# Refining a nanobody against a bacterial glyoxalase

The target is a bacterial glyoxalase, or possibly one domain of it: MNSKVRPNLINLINSNTSDIERFQNEVLRPIIKMQNNLLVAFFKNYIKNNKIKFNTLKAEVQENKINTILTKDINFKNILIGSIIGHLEENEIEIYFKYKTEINKRIIQIIKQRLHDNFIIHDEAS

The starting nanobody, numbered sequentially like the target: QVQLVETGGGLVQAGGSLRLSCVASGGTDNILNMGWFRQAPGKERDFVAGIGLIVGITYYQDSVKGRFTISRDNAKNTVYLQMNSLKPEDTAVYYCKAIADSEDPSEPSEPVWGRGTLVTVSS

In silico complex, binder last:
Amino acid sequence: MNSKVRPNLINLINSNTSDIERFQNEVLRPIIKMQNNLLVAFFKNYIKNNKIKFNTLKAEVQENKINTILTKDINFKNILIGSIIGHLEENEIEIYFKYKTEINKRIIQIIKQRLHDNFIIHDEAS
Amino acid sequence: QVQLVETGGGLVQAGGSLRLSCVASGGTDNILNMGWFRQAPGKERDFVAGIGLIVGITYYQDSVKGRFTISRDNAKNTVYLQMNSLKPEDTAVYYCKAIADSEDPSEPSEPVWGRGTLVTVSS
């Protein structure tokens, strides 16, 4: 029995921007939420293998580190994107091919926030 | 929606100890991390300690390292802050904070705050 479930996206309408935002909210966010523990495991392994003492860094530096890793390490970025797009249905993959560059950007943006929410306890005062 | 309730505040002499509790209820499976912040009179709210519930990593502000310990009890949906060797400058309202996923998977995660508990450390 699969432990992962997410909603099915049936239709997209409106302008390209509206279609992409709908795809993001109805397809990407549910998949990335479903993959939370996997994404955490990937990032923990990455910082361990690269000897990054992440938990000793201030929150501002931690956020910059997440951003840098997901921007500069193309192999790691593509692994994370792959873990998300591997869950697309056939009708969704056609949408992905049409808007690949923008959808990849949004996947990374959401993953950055997901990692922040798991790894960084933000100081309201700073 | 997740709700947080802090307990354990009070008056204590310098050098003493207190244990704060933060009990979470309502959708607790959606909580990603929890932490403690404090606000002293006339100051901005400041981070104290935090714990990533999925990650399993703890974080401490430098001024409390070695004196405060954050821990959790998953069975009770509770996060604790053990405060030892208390100093007058630790006097503040202590707030519990959590980052929680929305019940709707299409919505982003959001912060949740407790109402706070007062800790007073007298000389």
């Amino acid at each position: 029995m699969n432990s992962k479930v997410r909603p099915n996206l049936i239709n997209l309408i409106n302008s390209n921007t509206s279609d992409i935002e709908r795809f993001q909210n109805e397809v990407l966010r549910p998949i990335i939420k479903m993959q939370n523990n996997l994404l955490v495991a990937f990032f923990k392994n990455y910082i361990k293998n690269n000897k990054i003492k992440f938990n000793t860094l201030k929150a501002e530096v931690q956020e910059n580190k997440i951003n840098t890793i997901l921007t500069k390490d193309i192999n790691f970025k593509n692994i994370l994107i792959g873990s998300i797009i591997g869950h697309l249905e056939e009708n969704e993959i056609e949408i992905y091919f049409k808007y690949k560059t923008e959808i990849n950007k949004r996947i990374i943006q959401i993953i950055k926030q997901r990692l922040h929410d798991n790894f960084i306890i933000h100081d309201e005062a700073s | 929606q997740v709700q947080l309730v802090e307990t354990g505040g009070g008056l204590v002499q310098a050098g003493g100890s207190l244990r704060l509790s933060c009990v979470a209820s309502g959708g607790t499976d959606n909580i990603l991390n929890m932490g403690w912040f404090r606000q002293a009179p006339g100051k901005e709210r400041d981070f104290v300690a935090g714990i990533g519930l999925i990650v399993g990593i703890t974080y401490y502000q430098d001024s409390v390292k070695g004196r405060f310990t954050i821990s959790r009890d998953n069975a009770k949906n509770t996060v604790y802050l053990q405060m030892n060797s208390l100093k007058p400058e630790d006097t503040a309202v202590y707030y519990c904070k959590a980052i929680a996923d929305s019940e709707d998977p299409s919505e982003p995660s959001e912060p949740v705050w407790g109402r706070g508990t007062l800790v007073t450390v007298s000389s």

Every structure and effect described here is a prediction, with no binding measurements behind it.

## Design 1: L32S

L32S, in the binder's CDR1, is expected to reduce affinity sharply. Leu32 rests against Asn118 on a target helix, whereas the serine version yields no reliable bound structure. Serine is small and polar, and probably cannot cover the surface that leucine does.

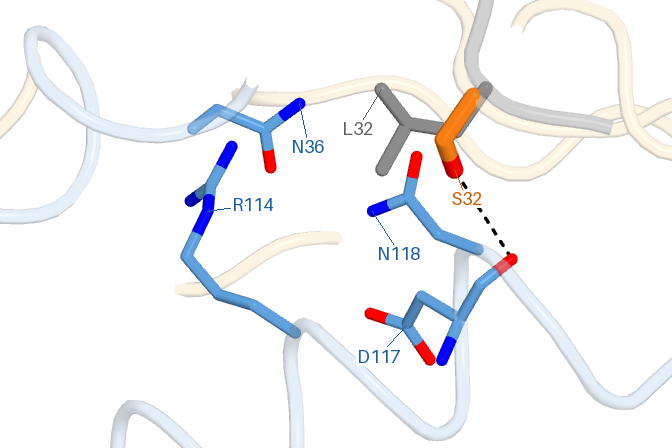
L32S near target Asn36, Arg114, Asp117 and Asn118, with the old side chain in gray, the new one in orange and target residues in blue. Here and below, any dashes link polar atoms that lie close in one sampled model; the text follows the consensus of the predictions, so the two can differ.

## Design 2: S106R and P108D

Together, the CDR3 substitutions S106R and P108D leave predicted affinity about the same. Binder Ser106 only grazes the target's Asn25 and Arg29, while the longer arginine lies against target Leu12 and Asn25. Binder Pro108 brushes Arg29, and aspartate turns that into a salt bridge while also meeting target Gln113. The added contacts bring no net benefit, so the starting design remains the incumbent, the best so far.

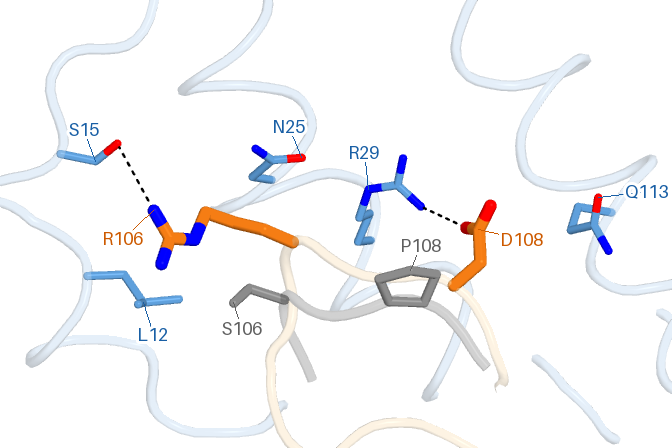
S106R and P108D with target Leu12, Asn25, Arg29 and Gln113, the old binder overlaid on the new pose.

## Design 3: G50Y and K97N

Combining G50Y in CDR2 with K97N in CDR3 is computed to be strongly unfavorable. The binder's Gly50 and Lys97 lightly touch Ile121 and His122, respectively, in the target's C-terminal loop. The variant cannot be placed with confidence. Tyrosine may crowd a spot suited to glycine, or the lost positive charge may matter, but the effects cannot be separated.

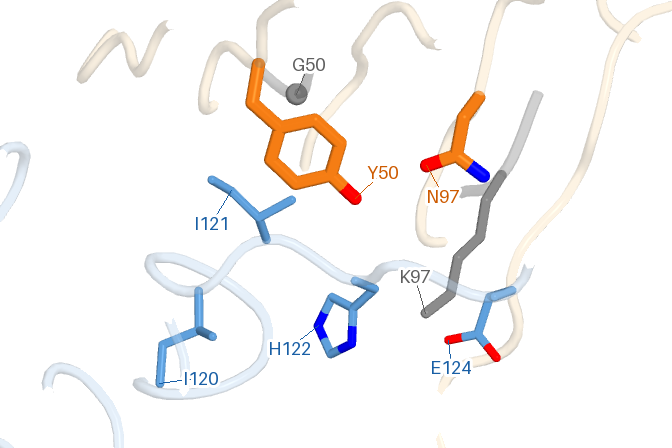
G50Y and K97N beside target Ile120, Ile121, His122 and Glu124.

## Design 4: L32A

A large drop in affinity is expected from L32A. The packing of binder Leu32 on target Asn118 again gives way to an uncertain binding mode. Alanine is nonpolar, so serine's polarity is unlikely to be the whole story in design 1. The position seems to need leucine's bulk.

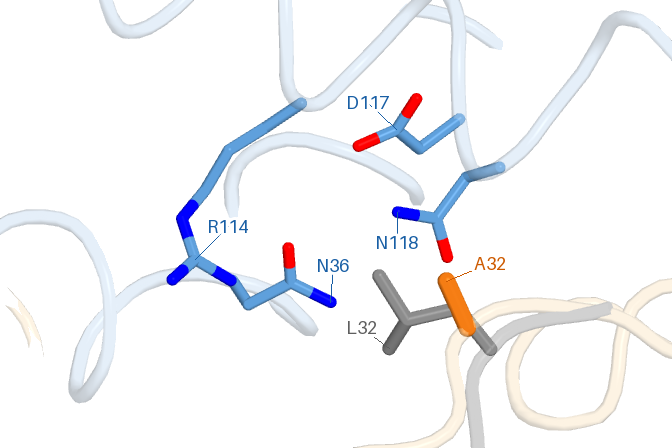
L32A among target Asn36, Arg114, Asp117 and Asn118.

## Design 5: I51L and D101N

I51L in CDR2, paired with D101N in CDR3, is computed to be unfavorable. Binder Ile51 makes only glancing contact with target Ile121, but binder Asp101 lies against target Lys33 and forms a salt bridge with target Arg114. No dependable complex emerges for the variant. Removing a negative charge from this basic patch is a plausible cause, although I51L may contribute.

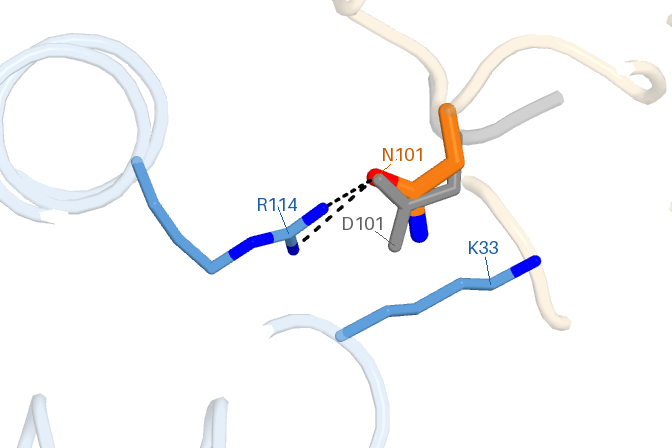
D101N next to target Lys33 and Arg114.

## Design 6: N33F

In CDR1, N33F is expected to reduce affinity. Binder Asn33 hydrogen bonds to the backbone of target Asp117 and leans on target Ile121. With phenylalanine, the binder's position becomes uncertain. The ring could in principle suit an isoleucine neighbor, but it has no polar group for hydrogen bonding, which may explain the loss.

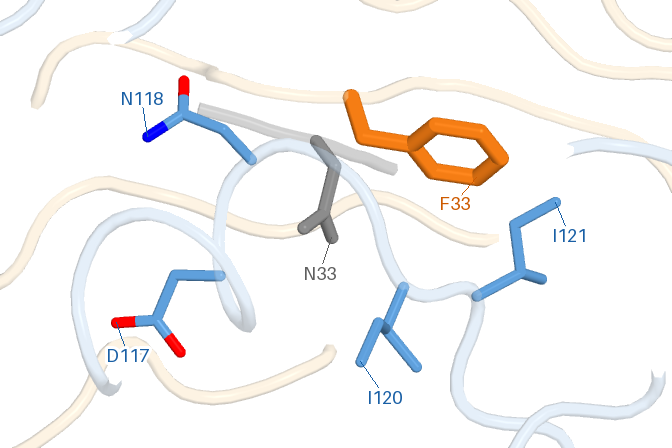
N33F with target Asp117, Asn118, Ile120 and Ile121.

## Design 7: E107K

The charge reversal E107K in CDR3 is expected to enhance affinity. Binder Glu107 has no consistent partner, and lysine merely skims the target's Arg29. So faint a contact, between like charges, does not explain the gain. This design becomes the incumbent.

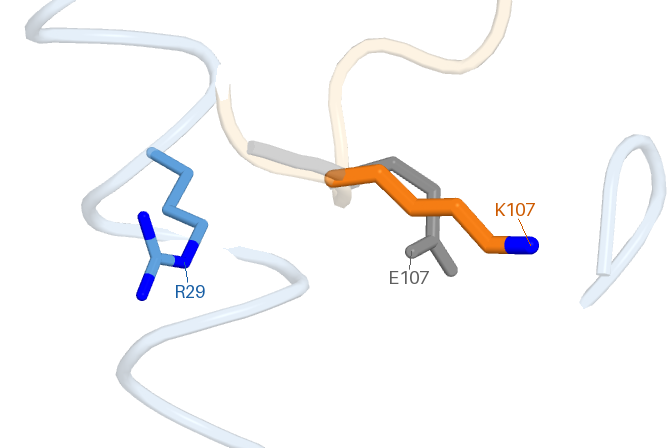
E107K near target Arg29.

## Design 8: N33R and I99L

Adding N33R in CDR1 and I99L in CDR3 is computed to be favorable. Binder Arg33 keeps asparagine's hydrogen bond to the target's Asp117 backbone and its packing on Ile121. Binder Leu99 sits against Asp117 just as isoleucine does. Elsewhere, binder Tyr59 picks up contact with target His122. This comparison cannot divide the credit, and both substitutions join Lys107 in the incumbent.

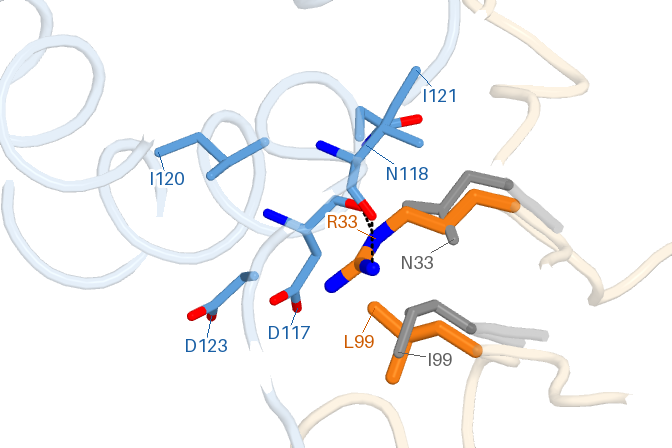
N33R and I99L with target Asp117, Asn118, Ile120, Ile121 and Asp123.

## Design 9: R33N

Reverting with R33N, while retaining Leu99, is expected to reduce affinity. Either residue bonds to the target's Asp117 backbone and touches Ile121, so these contacts do not account for the difference. The reversion does show that arginine contributes in its own right, perhaps because it offers both hydrogen bond donors and a positive charge near the target's acidic tail. Arg33 stays.

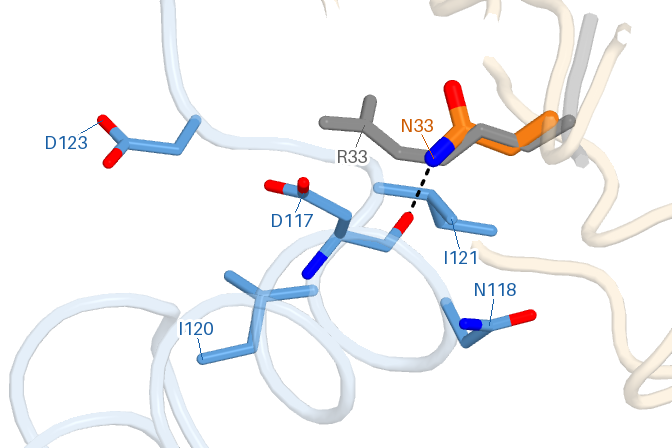
R33N alongside target Asp117, Asn118, Ile120, Ile121 and Asp123.

## Design 10: S109V

S109V, in CDR3, is computed to be unfavorable. Binder Ser109 hydrogen bonds to target Asp117, whereas valine can only press against it. Binder Ile54 gains contact with target Asn37, but that is not enough to compensate. A hydroxyl is probably a better neighbor for the aspartate than a nonpolar branch.

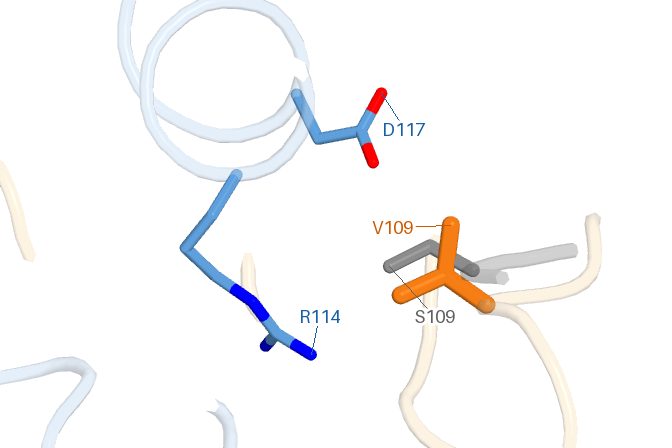
S109V beside target Arg114 and Asp117.

## Design 11: L32F and Y59D

Affinity is expected to fall steeply when L32F in CDR1 accompanies Y59D in CDR2. In the incumbent, Leu32 sits loosely among target Asn36, Arg114, Asp117 and Asn118, while Tyr59 covers target Ile121 and His122. The variant has no convincing bound arrangement. Phenylalanine may be too bulky, and aspartate replaces a broad ring with a charge beside a hydrophobic residue. Either could be responsible.

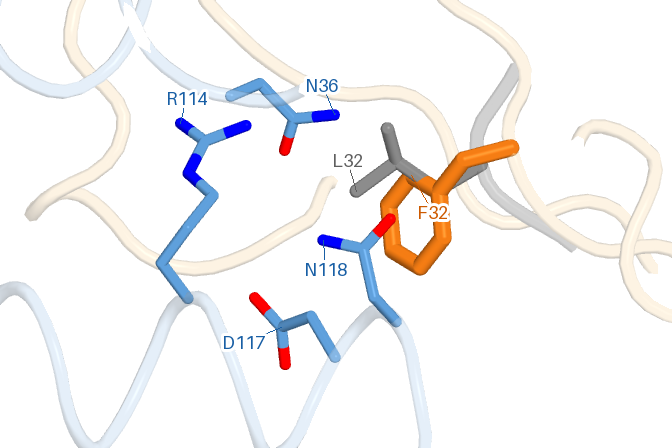
L32F with target Asn36, Arg114, Asp117 and Asn118, the variant overlaid on the earlier design's pose.

## Design 12: D101R

On its own, D101R in CDR3 is computed to be highly unfavorable. Binder Asp101 contacts target Lys33 and pairs with target Arg114, and with arginine in its place the complex cannot be modelled reliably. A long cation between these basic residues would likely meet repulsion. That fits design 5, where the variant with neutral asparagine suffers a smaller setback.

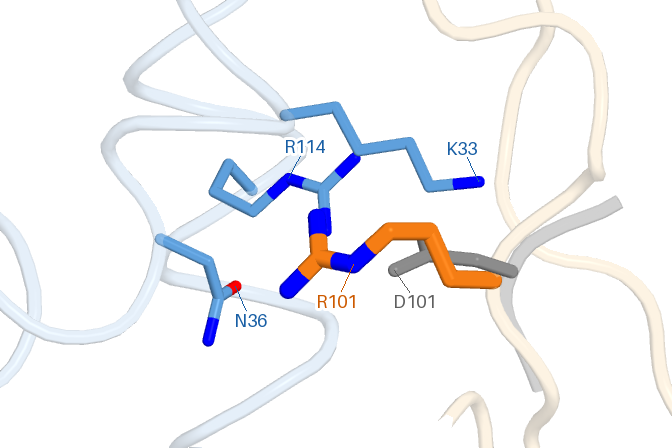
D101R with target Lys33, Asn36 and Arg114, the variant overlaid on the earlier design's pose.

## Design 13: P108D

P108D, now without S106R, is expected to enhance affinity. The incumbent's Pro108 has no lasting target contact, while aspartate forms a salt bridge with target Arg114, despite lying near the like-charged target Asp117.

Other contacts adjust too. Binder Leu32 settles onto target Asn118, binder Ile54 meets target Asn37, and binder Lys107 makes a backbone hydrogen bond with target Lys33. The binder's Pro105 and Ser106 leave the target's Pro7 and Asn25, respectively.

The new salt bridge plausibly drives the gain. In design 2, with a different surrounding sequence, the same aspartate pairs with target Arg29 instead, so its value may depend on context. Asp108 enters the incumbent.

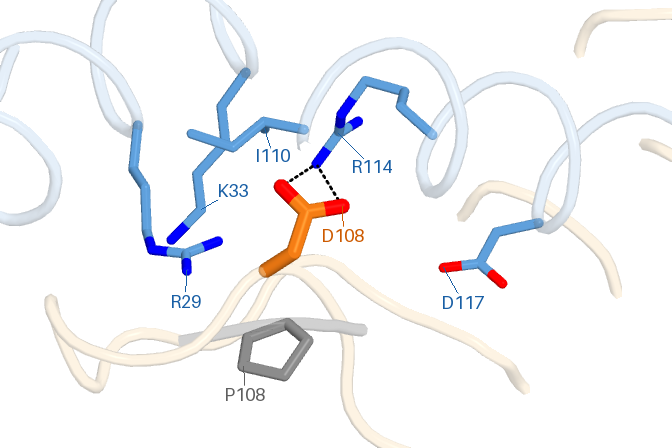
P108D with target Arg29, Lys33, Ile110, Arg114 and Asp117.

## Design 14: N30I

N30I in CDR1 is computed to be roughly neutral. Binder Asn30 has no regular contact, and isoleucine only just reaches target Asn36. The position appears too peripheral for added hydrophobic surface to matter, and the incumbent is unchanged.

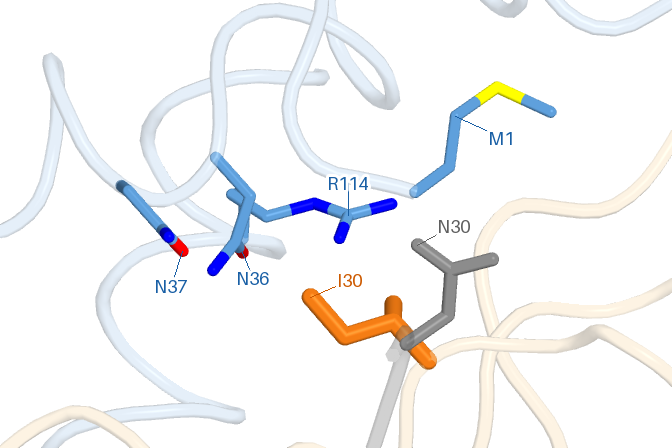
N30I near target Met1, Asn36, Asn37 and Arg114.

## Design 15: V55M and K97Y

V55M in CDR2 plus K97Y in CDR3 is expected to reduce affinity substantially. Binder Val55 nestles against target Val40, Asn118 and Phe119, with a backbone hydrogen bond to target Lys44. Methionine retains only Phe119 from that set and reaches target Asn55. Binder Lys97, by now salt-bridged to target Asp123, becomes a tyrosine that hydrogen bonds to target Glu124.

The binder shifts, and its Ile54 loses target Asn37. Disturbed packing, the missing charge pair or both could explain the decline.

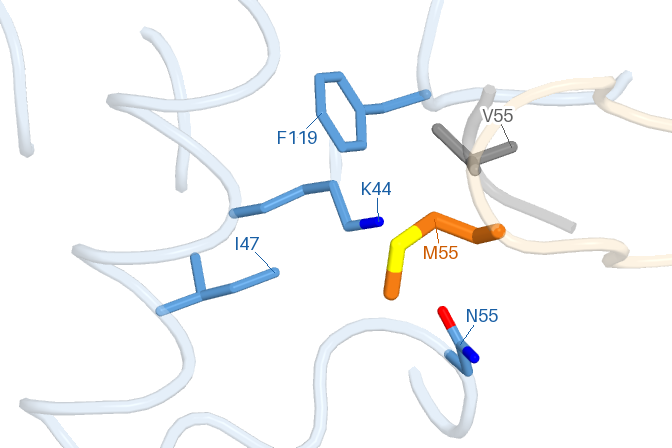
V55M with target Lys44, Ile47, Asn55 and Phe119, the old binder overlaid on the new pose.

## The best design

Design 13 is the best overall, carrying N33R, I99L, E107K and P108D. It is computed to be far more favorable than the start, and its interface is modelled with confidence.

Its sequence is: QVQLVETGGGLVQAGGSLRLSCVASGGTDNILRMGWFRQAPGKERDFVAGIGLIVGITYYQDSVKGRFTISRDNAKNTVYLQMNSLKPEDTAVYYCKALADSEDPSKDSEPVWGRGTLVTVSS

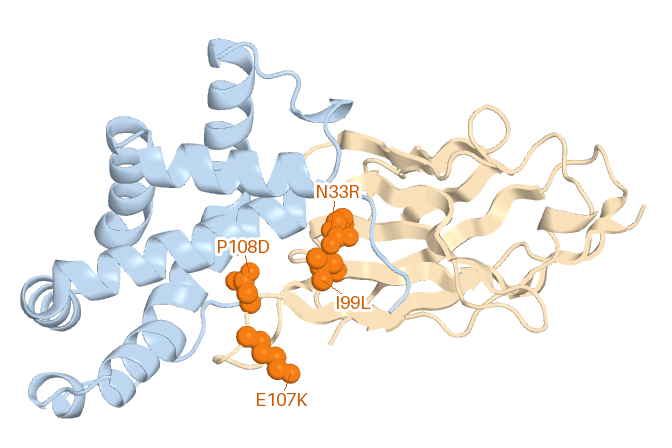
The whole final complex, with the target in pale blue, the binder in pale orange and side chains that differ from the start as orange spheres.

## What this target wants from a binder

The predictions favor acidic side chains at binder positions 101 and 108, facing the target's Arg114. They also favor basic ones toward its tail, where binder Arg33 and Lys97 both form salt bridges with Asp123 in the final model. Around target Asp117, hydrogen bonding is preferred, with binder Arg33 engaging the backbone and Ser109 supplying a hydroxyl. Lysine is favored over glutamate at binder position 107, for unclear reasons.

Packing rests on binder Leu32 against target Asp117 and Asn118, on Val55 against target Val40 and Phe119, and on Tyr59 against target Ile121 and His122. Leu32 has the firmest support, since Val55 and Tyr59, like Lys97, are only ever replaced alongside another residue.

The predictions argue against shrinking binder Leu32, putting a positive charge at 101, or trading the hydrogen bonding side chains at 33 and 109 for nonpolar ones. Extra contact at the periphery, as at position 30, is expected to add little.